# Fitting a helical minibinder to an archaeal Roadblock/LAMTOR2 domain

A surface that mixes hydrocarbon with charge poses a double problem: a binder must cover the greasy side chains without stranding the polar groups beside them. The site on this Roadblock/LAMTOR2 domain-containing protein from a Thorarchaeota archaeon was such a surface, with isoleucines and leucines lying among acidic and basic residues. All structures and outcomes here were computed; no affinity was measured.

Target sequence: MSTVIGDEWKSLFENNPGFQAFAVCKDGVIIWQTTNWDLVNEAKELAQAPDAAAQSVQVNKVKYSRVASSQESYIGTSGGDEGHFLMTLVQGKTWLMALVAPESLPELAIIDLSRSAIRLIDKV

Starting binder, 65 residues: MITLEELKELFKKYDIKDEYLLDIIDEYGGERAKIAFKEFLKEGFKNTEEDYRVLLRYVNIYKNR

The two are predicted to dock like this:
Amino acid sequence: MSTVIGDEWKSLFENNPGFQAFAVCKDGVIIWQTTNWDLVNEAKELAQAPDAAAQSVQVNKVKYSRVASSQESYIGTSGGDEGHFLMTLVQGKTWLMALVAPESLPELAIIDLSRSAIRLIDKV
Amino acid sequence: MITLEELKELFKKYDIKDEYLLDIIDEYGGERAKIAFKEFLKEGFKNTEEDYRVLLRYVNIYKNR
């Protein structure tokens, strides 16, 4: 499980170096995260944001305002150097969560994250 | 600027037959989303089931914007 997730993170970052942080949340619990952020206490609330079409989320004390969302994905952006927060569904209640650099296009990054989510179906 | 005709040509070029997806991207996508979609097709679209699942997720984000 963790080797599969780590390999996917490596592949995602190699394809799009604009990704700055990555996590997998299963049933409201972080099962994997990069060492440069800690989502453990926020995970349950973040996992509800796509369904709620939350107008904003807090991620490590940074506010990201909703740009777009669906039952399967969430795009939030900060107003400054903190970049973009992305979520996309693997399956069931398993979410990928990522931070993307402010200079990156979040509309393209969500495509890359979605590919990772689909590749992880039945593997996490 | 990406027009509806340009989107139609991209769908034809990559053999994407789903007119529903075309309508949603055109109506709801906005310019930045259309640019990202064009880049997705040019850089990686192989017309596989994985690619279509990605495309569907992408379209769904914007129909509820």
């Amino acid at each position: 499980m963790s080797t599969v997730i780590g390999d996917e993170w490596k592949s995602l970052f190699e394809n799009n170096p604009g990704f700055q942080a990555f996590a997998v949340c299963k049933d409201g619990v972080i099962i994997w995260q990069t060492t440069n952020w800690d989502l453990v206490n926020e995970a349950k609330e973040l996992a509800q944001a796509p369904d709620a079409a939350a107008q904003s989320v807090q991620v490590n004390k940074v506010k990201y305002s909703r740009v777009a969302s669906s039952q399967e994905s969430y795009i939030g952006t900060s107003g400054g150097d903190e970049g973009h927060f992305l979520m996309t569904l693997v399956q069931g209640k398993t979410w990928l969560m990522a931070l993307v650099a402010p200079e990156s296009l979040p509309e393209l990054a969500i495509i890359d994250l979605s590919r990772s989510a689909i590749r992880l179906i039945d593997k996490v | 600027m990406i027009t509806l005709e340009e989107l139609k040509e991209l769908f034809k070029k990559y053999d994407i037959k789903d007119e529903y997806l075309l309508d949603i991207i055109d109506e709801y996508g906005g310019e930045r989303a259309k640019i990202a979609f064009k880049e997705f097709l040019k850089e990686g679209f192989k017309n596989t089931e994985e690619d279509y699942r990605v495309l569907l997720r992408y379209v769904n984000i914007y129909k509820n914007r």

The binder met the target through its helices 3 and 4. Helix 3 lay against target Leu105, Glu107, Leu108 and Ile111, while helix 4 reached from target Arg115 and Ile118 to the strands carrying Ala68 and Ser73. Each variant was compared with the parent sequence, the highest-ranked design at that point.

## The polar residues of helix 4, and helix 2

R57P was a large loss for predicted binding. Binder Arg57 had hydrogen-bonded to target Thr88 and the backbone of Leu89 and Val90, while resting against Ile118. The variant could not be placed reliably on the target. Proline cannot donate those bonds and tends to disrupt helices, so both contacts and shape may have suffered.

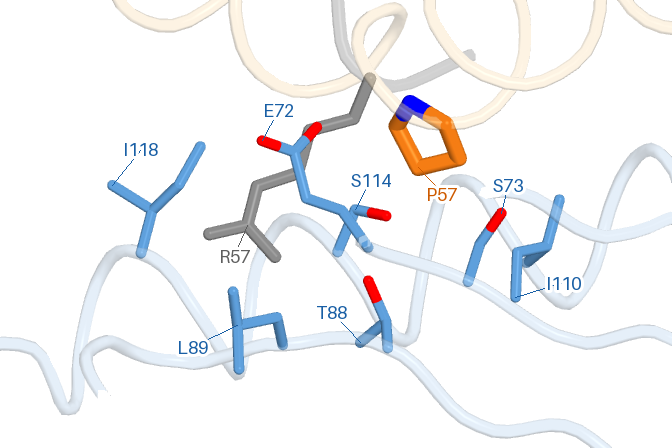
R57P near target Thr88, Leu89 and Ile118, with the old side chain gray, the new one orange and target residues blue. These views use one predicted model apiece and draw its polar contacts as dashes; the text follows the consensus of the predictions, so the two can differ.

The predicted effect of D23Y was that binding became neither stronger nor weaker. Neither aspartate nor tyrosine at this helix 2 position kept a consistent contact with the target, and the parent sequence stayed unchanged.

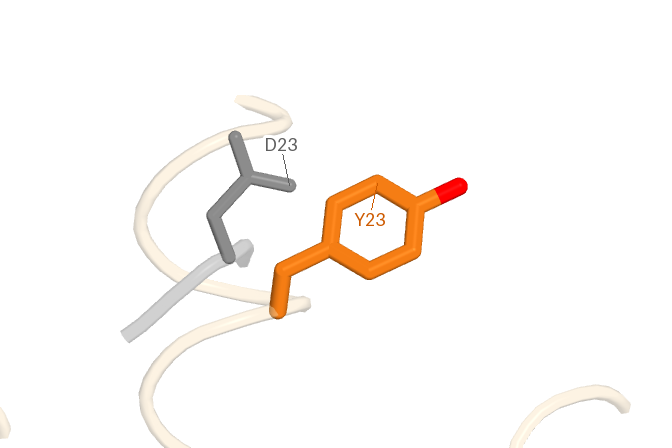
D23Y, with no target residue close enough to draw.

N60Y appeared to impair modelled binding severely. Binder Asn60 in helix 4 had made a hydrogen bond to Glu72 in a target loop, and with tyrosine the docking became uncertain. A long aromatic side chain probably could not put its donor where the compact amide had.

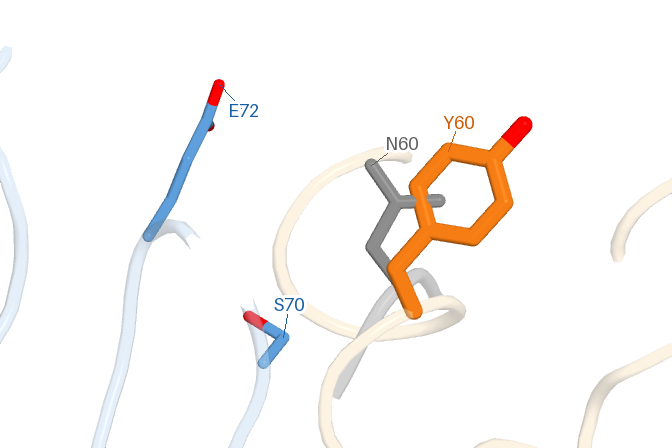
N60Y beside target Ser70 and Glu72.

Variant N60H showed a drop in predicted affinity, smaller than tyrosine's, and also lacked a dependable bound structure. Histidine can donate hydrogen bonds too, so the two results suggested that size and geometry mattered beside target Glu72.

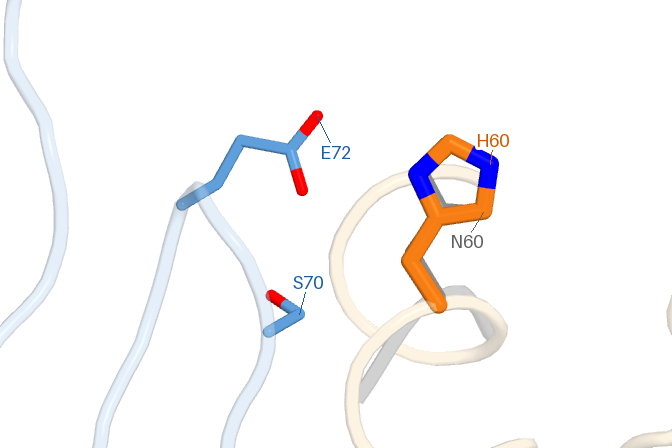
N60H beside target Ser70 and Glu72.

For E50Q, the computed consequence for complex formation was a loss. Binder Glu50 had formed a salt bridge with target Arg115, and the variant's placement was unresolved. Glutamine keeps the shape but removes the charge, pointing to an electrostatic contribution in this parent.

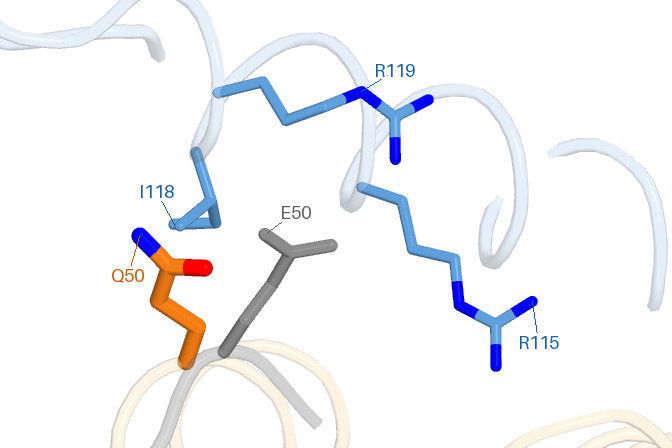
E50Q near target Arg115, Ile118 and Arg119.

## The packing face of helix 4

R53M/V54I/Y58F was a gain for predicted binding and became the parent sequence. Binder Met53 lay against target Ile118, as Arg53 had. Val54 had met target Ser114, Arg115 and Ile118, whereas Ile54 leaned chiefly on Arg115. Tyr58 had covered target Ile110 and Ile111, and Phe58 settled mainly on Ile111.

The contacts did not expand, so they offered no clear explanation. Shedding a charge and a hydroxyl while adding hydrocarbon plausibly suited this isoleucine-rich surface, but no single mutation could be credited.

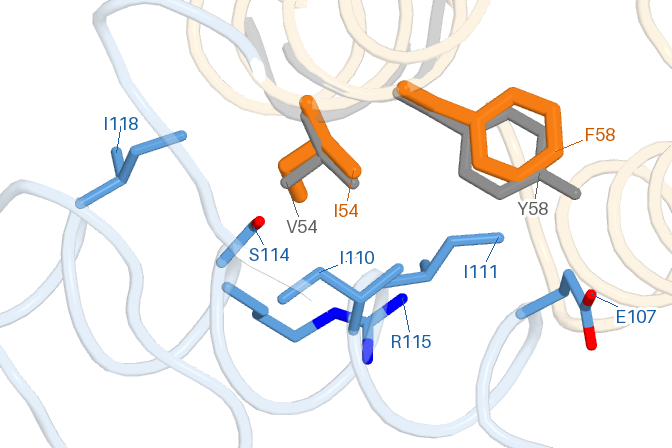
V54I and Y58F among target Ile110, Ile111, Ser114, Arg115 and Ile118.

The predicted effect of I61L was stronger binding, and the mutation was carried forward. Binder Ile61 had sat against target Ala68, Ser73, Ile75 and Ile110; leucine exchanged Ile75 for Ser69. Elsewhere, binder Ile54 gained contact with target Ser114 and Phe58 with Glu107, while Arg57 shifted from Ile118 toward Glu72. Binder Glu43 also eased away from the like-charged target Asp112, although that proximity later returned. Leucine branches farther from the backbone than isoleucine, which may have seated the helix better.

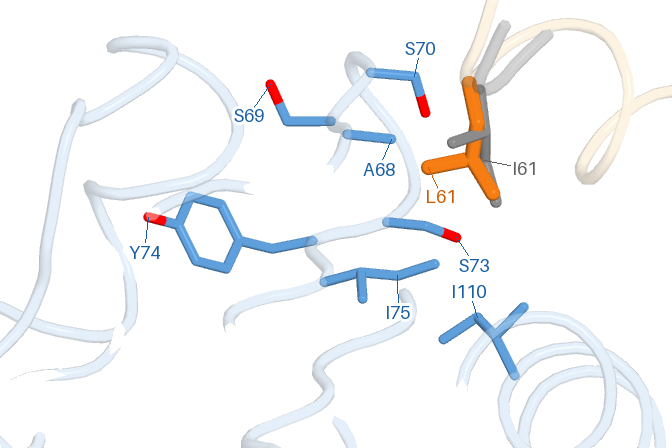
I61L among target Ala68, Ser69, Ser73, Ile75 and Ile110.

F58R appeared to impair predicted binding greatly. In the parent, the binder's Phe58 ring spanned target Glu107, Ile110 and Ile111; with arginine, no trustworthy complex emerged. Although Glu107 offered an opposite charge, a cation was probably a poor cover for the isoleucines, which had accommodated both tyrosine and phenylalanine.

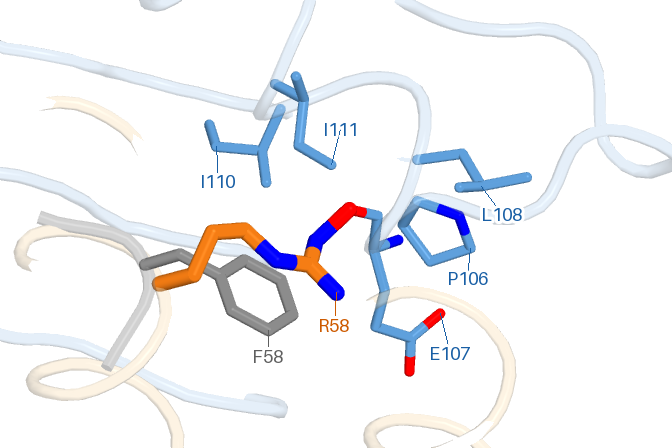
F58R facing target Glu107, Ile110 and Ile111.

Variant L61S gave a steep fall in computed affinity and an uncertain binding mode. Serine is small and polar, so it presumably left empty the space that binder Leu61 had filled between target Ala68, Ser69, Ser73 and Ile110.

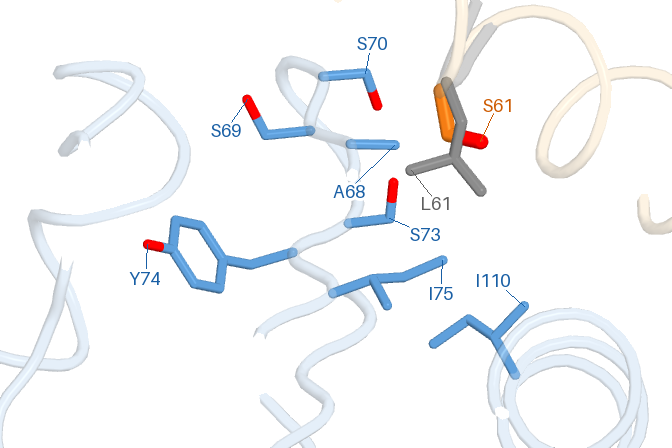
L61S among target Ala68, Ser69, Ser73 and Ile110.

## Helices 1, 2 and 4

For D23Y, now made in the updated parent, the predicted consequence was a gain, and the mutation was kept. Binder position 23 still had no persistent target contact with either side chain. Binder Ile54 lost touch with target Ser114, and binder Arg65 no longer sat near the like-charged target Arg66. Less repulsion might have helped, but the contacts did not explain why a previously neutral mutation now made a difference.

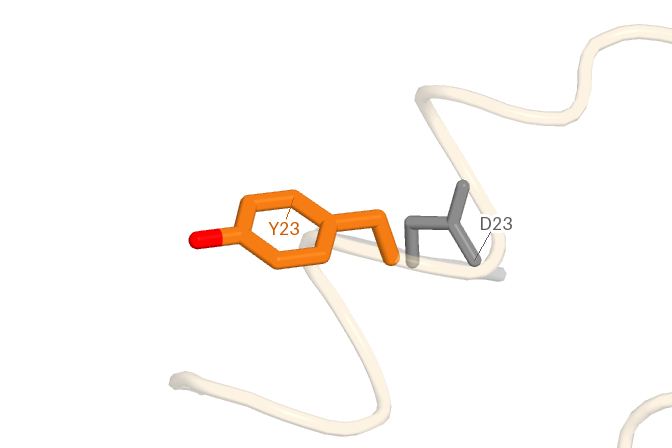
D23Y, with no target residue within drawing range.

Y14L/I54V/L61D was a large loss for modelled binding, with no reliable placement. Binder Tyr14 in helix 1 had made no lasting target contact, Ile54 had rested on target Arg115 and Ile118, and Leu61 had occupied the site by Ala68 and Ile110. Valine had served at position 54 originally, so burying aspartate at 61 was the leading suspect, though this variant did not isolate it.

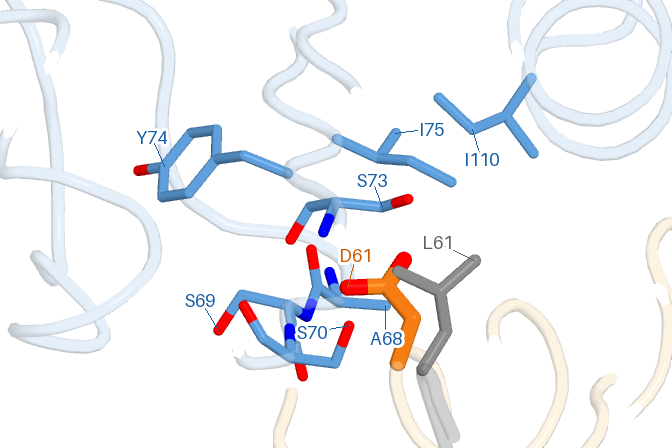
L61D laid onto the parent's pose, among target Ala68, Ser73 and Ile110.

## Helix 3 and the patch around target Glu107

The computed effect of A36M was much weaker binding. Binder Ala36 had nestled against target Glu107 and Leu108, and the methionine variant found no well-defined position. Where helices approach closely, a methyl group may be all that fits.

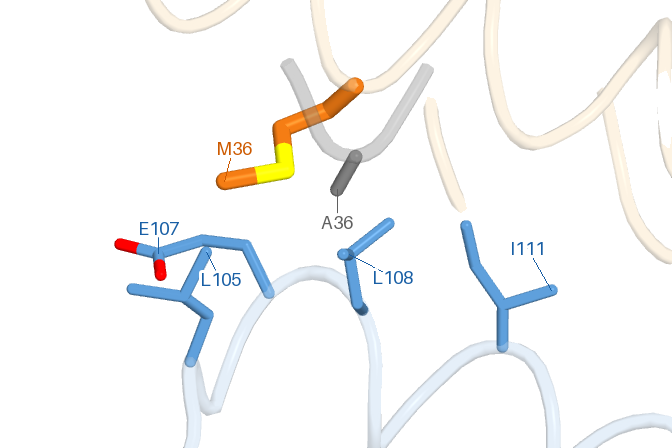
A36M facing target Leu105, Glu107, Leu108 and Ile111.

A33G appeared to impair predicted binding sharply. Binder Ala33 had only grazed target Glu107, and glycine made no consistent contact. Binder Phe58 also lost Glu107, while Asn64 gained a backbone hydrogen bond to target Arg66. These modest changes hardly accounted for the outcome; glycine's flexibility may have loosened helix 3.

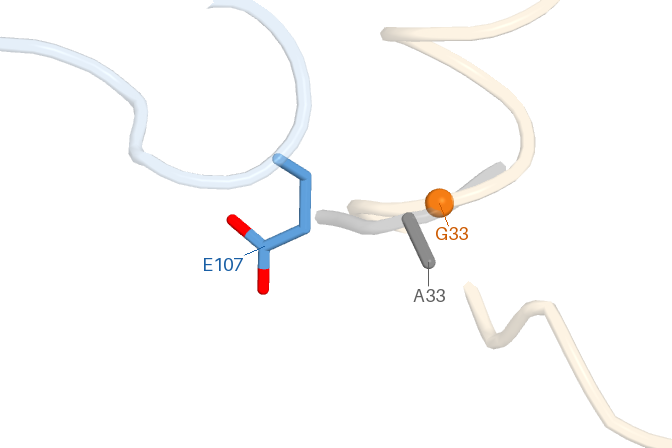
A33G beside target Glu107.

Variant R32M showed a loss in predicted affinity. Binder Arg32 had lain along target Leu105 and Glu107 and formed a salt bridge with the latter. Methionine preserved the packing but not the bridge, and binder Phe58 again lost Glu107. The positive charge therefore seemed to add something that hydrocarbon could not.

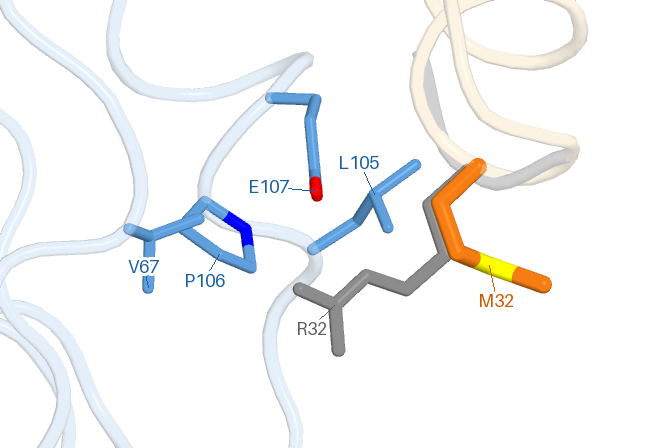
R32M near target Leu105, Pro106 and Glu107.

For R32E/E43K/E50L, the computed consequence was weaker complex formation. Binder Glu32 still touched target Leu105 and Glu107, but placed a negative charge where the salt bridge had been. Lys43 removed the like-charge pairing of binder Glu43 with target Asp112 and merely brushed target Asn15. Binder Glu50 by now rested against target Ile118, as did its leucine replacement, and Phe58 lost Glu107. The missing bridge fitted the R32M result, but the individual effects remained unseparated.

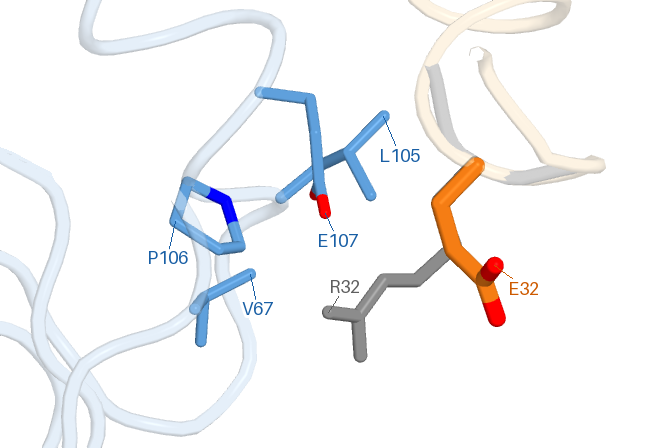
R32E near target Leu105, Pro106 and Glu107.

## Across helices 3 and 4

I54Y was a large loss for predicted binding. Binder Ile54 had fitted against target Arg115 and Ile118, whereas tyrosine left the complex poorly determined. Since valine and isoleucine had both been accommodated, the ring was probably too bulky.

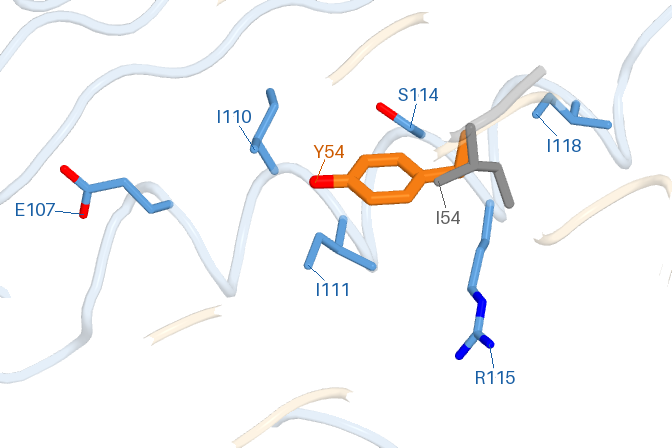
I54Y near target Ser114, Arg115 and Ile118.

The predicted effect of A33L/I35K/A36G was far weaker binding. Binder Leu33 lost alanine's light contact with target Glu107, and Lys35 skimmed target Leu105 much as isoleucine had. Gly36 gave up alanine's snug fit against target Glu107 and Leu108 for glancing contacts with Leu108 and Ile111. Binder Arg32 also came off Leu105. Helix 3 seemed less well seated, though no single mutation could be blamed.

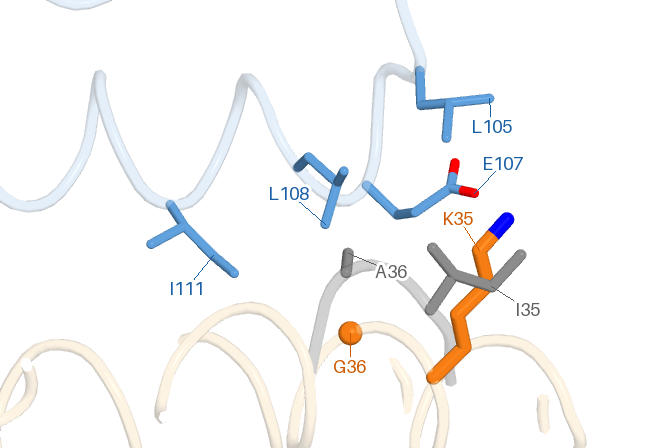
A36G and I35K near target Leu105, Glu107, Leu108 and Ile111.

R32N/R57F/R65G appeared to impair modelled binding severely, leaving no credible docked structure. Binder Arg32 had supplied the salt bridge to target Glu107. Arg57 had lain against target Glu72 and Ile118 and hydrogen-bonded to the Leu89 backbone, while terminal Arg65 had no stable contact. Asparagine cannot form that bridge, nor phenylalanine that hydrogen bond, so either loss or both could have been responsible.

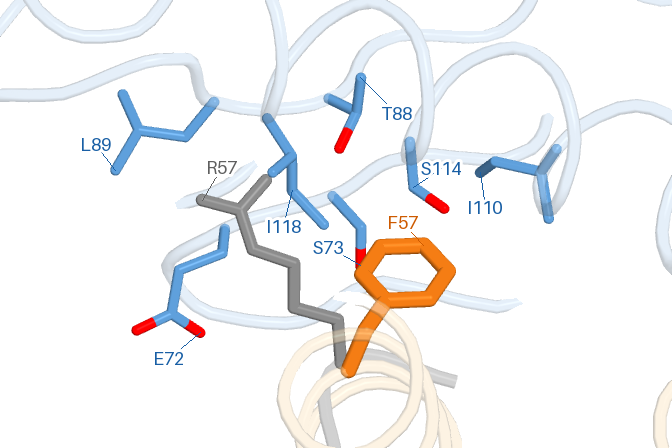
R57F near target Glu72, Thr88, Leu89 and Ile118.

## What the site asks of a binder

The best design overall carried D23Y/R53M/V54I/Y58F/I61L. It ranked far above the starting binder, and its interface was predicted with confidence.

Final sequence: MITLEELKELFKKYDIKDEYLLYIIDEYGGERAKIAFKEFLKEGFKNTEEDYMILLRFVNLYKNR

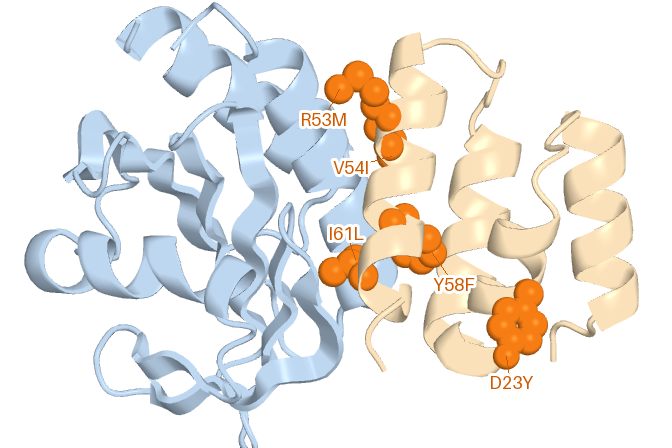
The final complex, with the target pale blue, the binder pale orange and side chains that differ from the start as orange spheres.

The predictions favored a closely fitted hydrophobic face on binder helix 4: leucine at 61 against target Ala68 and Ile110, an aromatic ring at 58 over Ile110 and Ile111, and a compact aliphatic residue at 54 beside Arg115 and Ile118. Met53, Ile54 and Phe58 were supported as a set. On helix 3, the models preferred alanine at 33 and 36, while Phe40 covered target Ile111 but was never varied.

Around this core they favored specific polar partners: binder Arg32 for target Glu107, Arg57 for the Leu89 backbone and Asn60 for Glu72. Glutamate was preferred to glutamine at 50, although its salt bridge was absent from the final model. Tyr23 helped in only one background, for unclear reasons.

The predictions argued against extra bulk at binder positions 36, 54 and 60, arginine at 58, small polar residues at 61, proline or glycine at the helical positions tested, and removing the positive charge that faced target Glu107.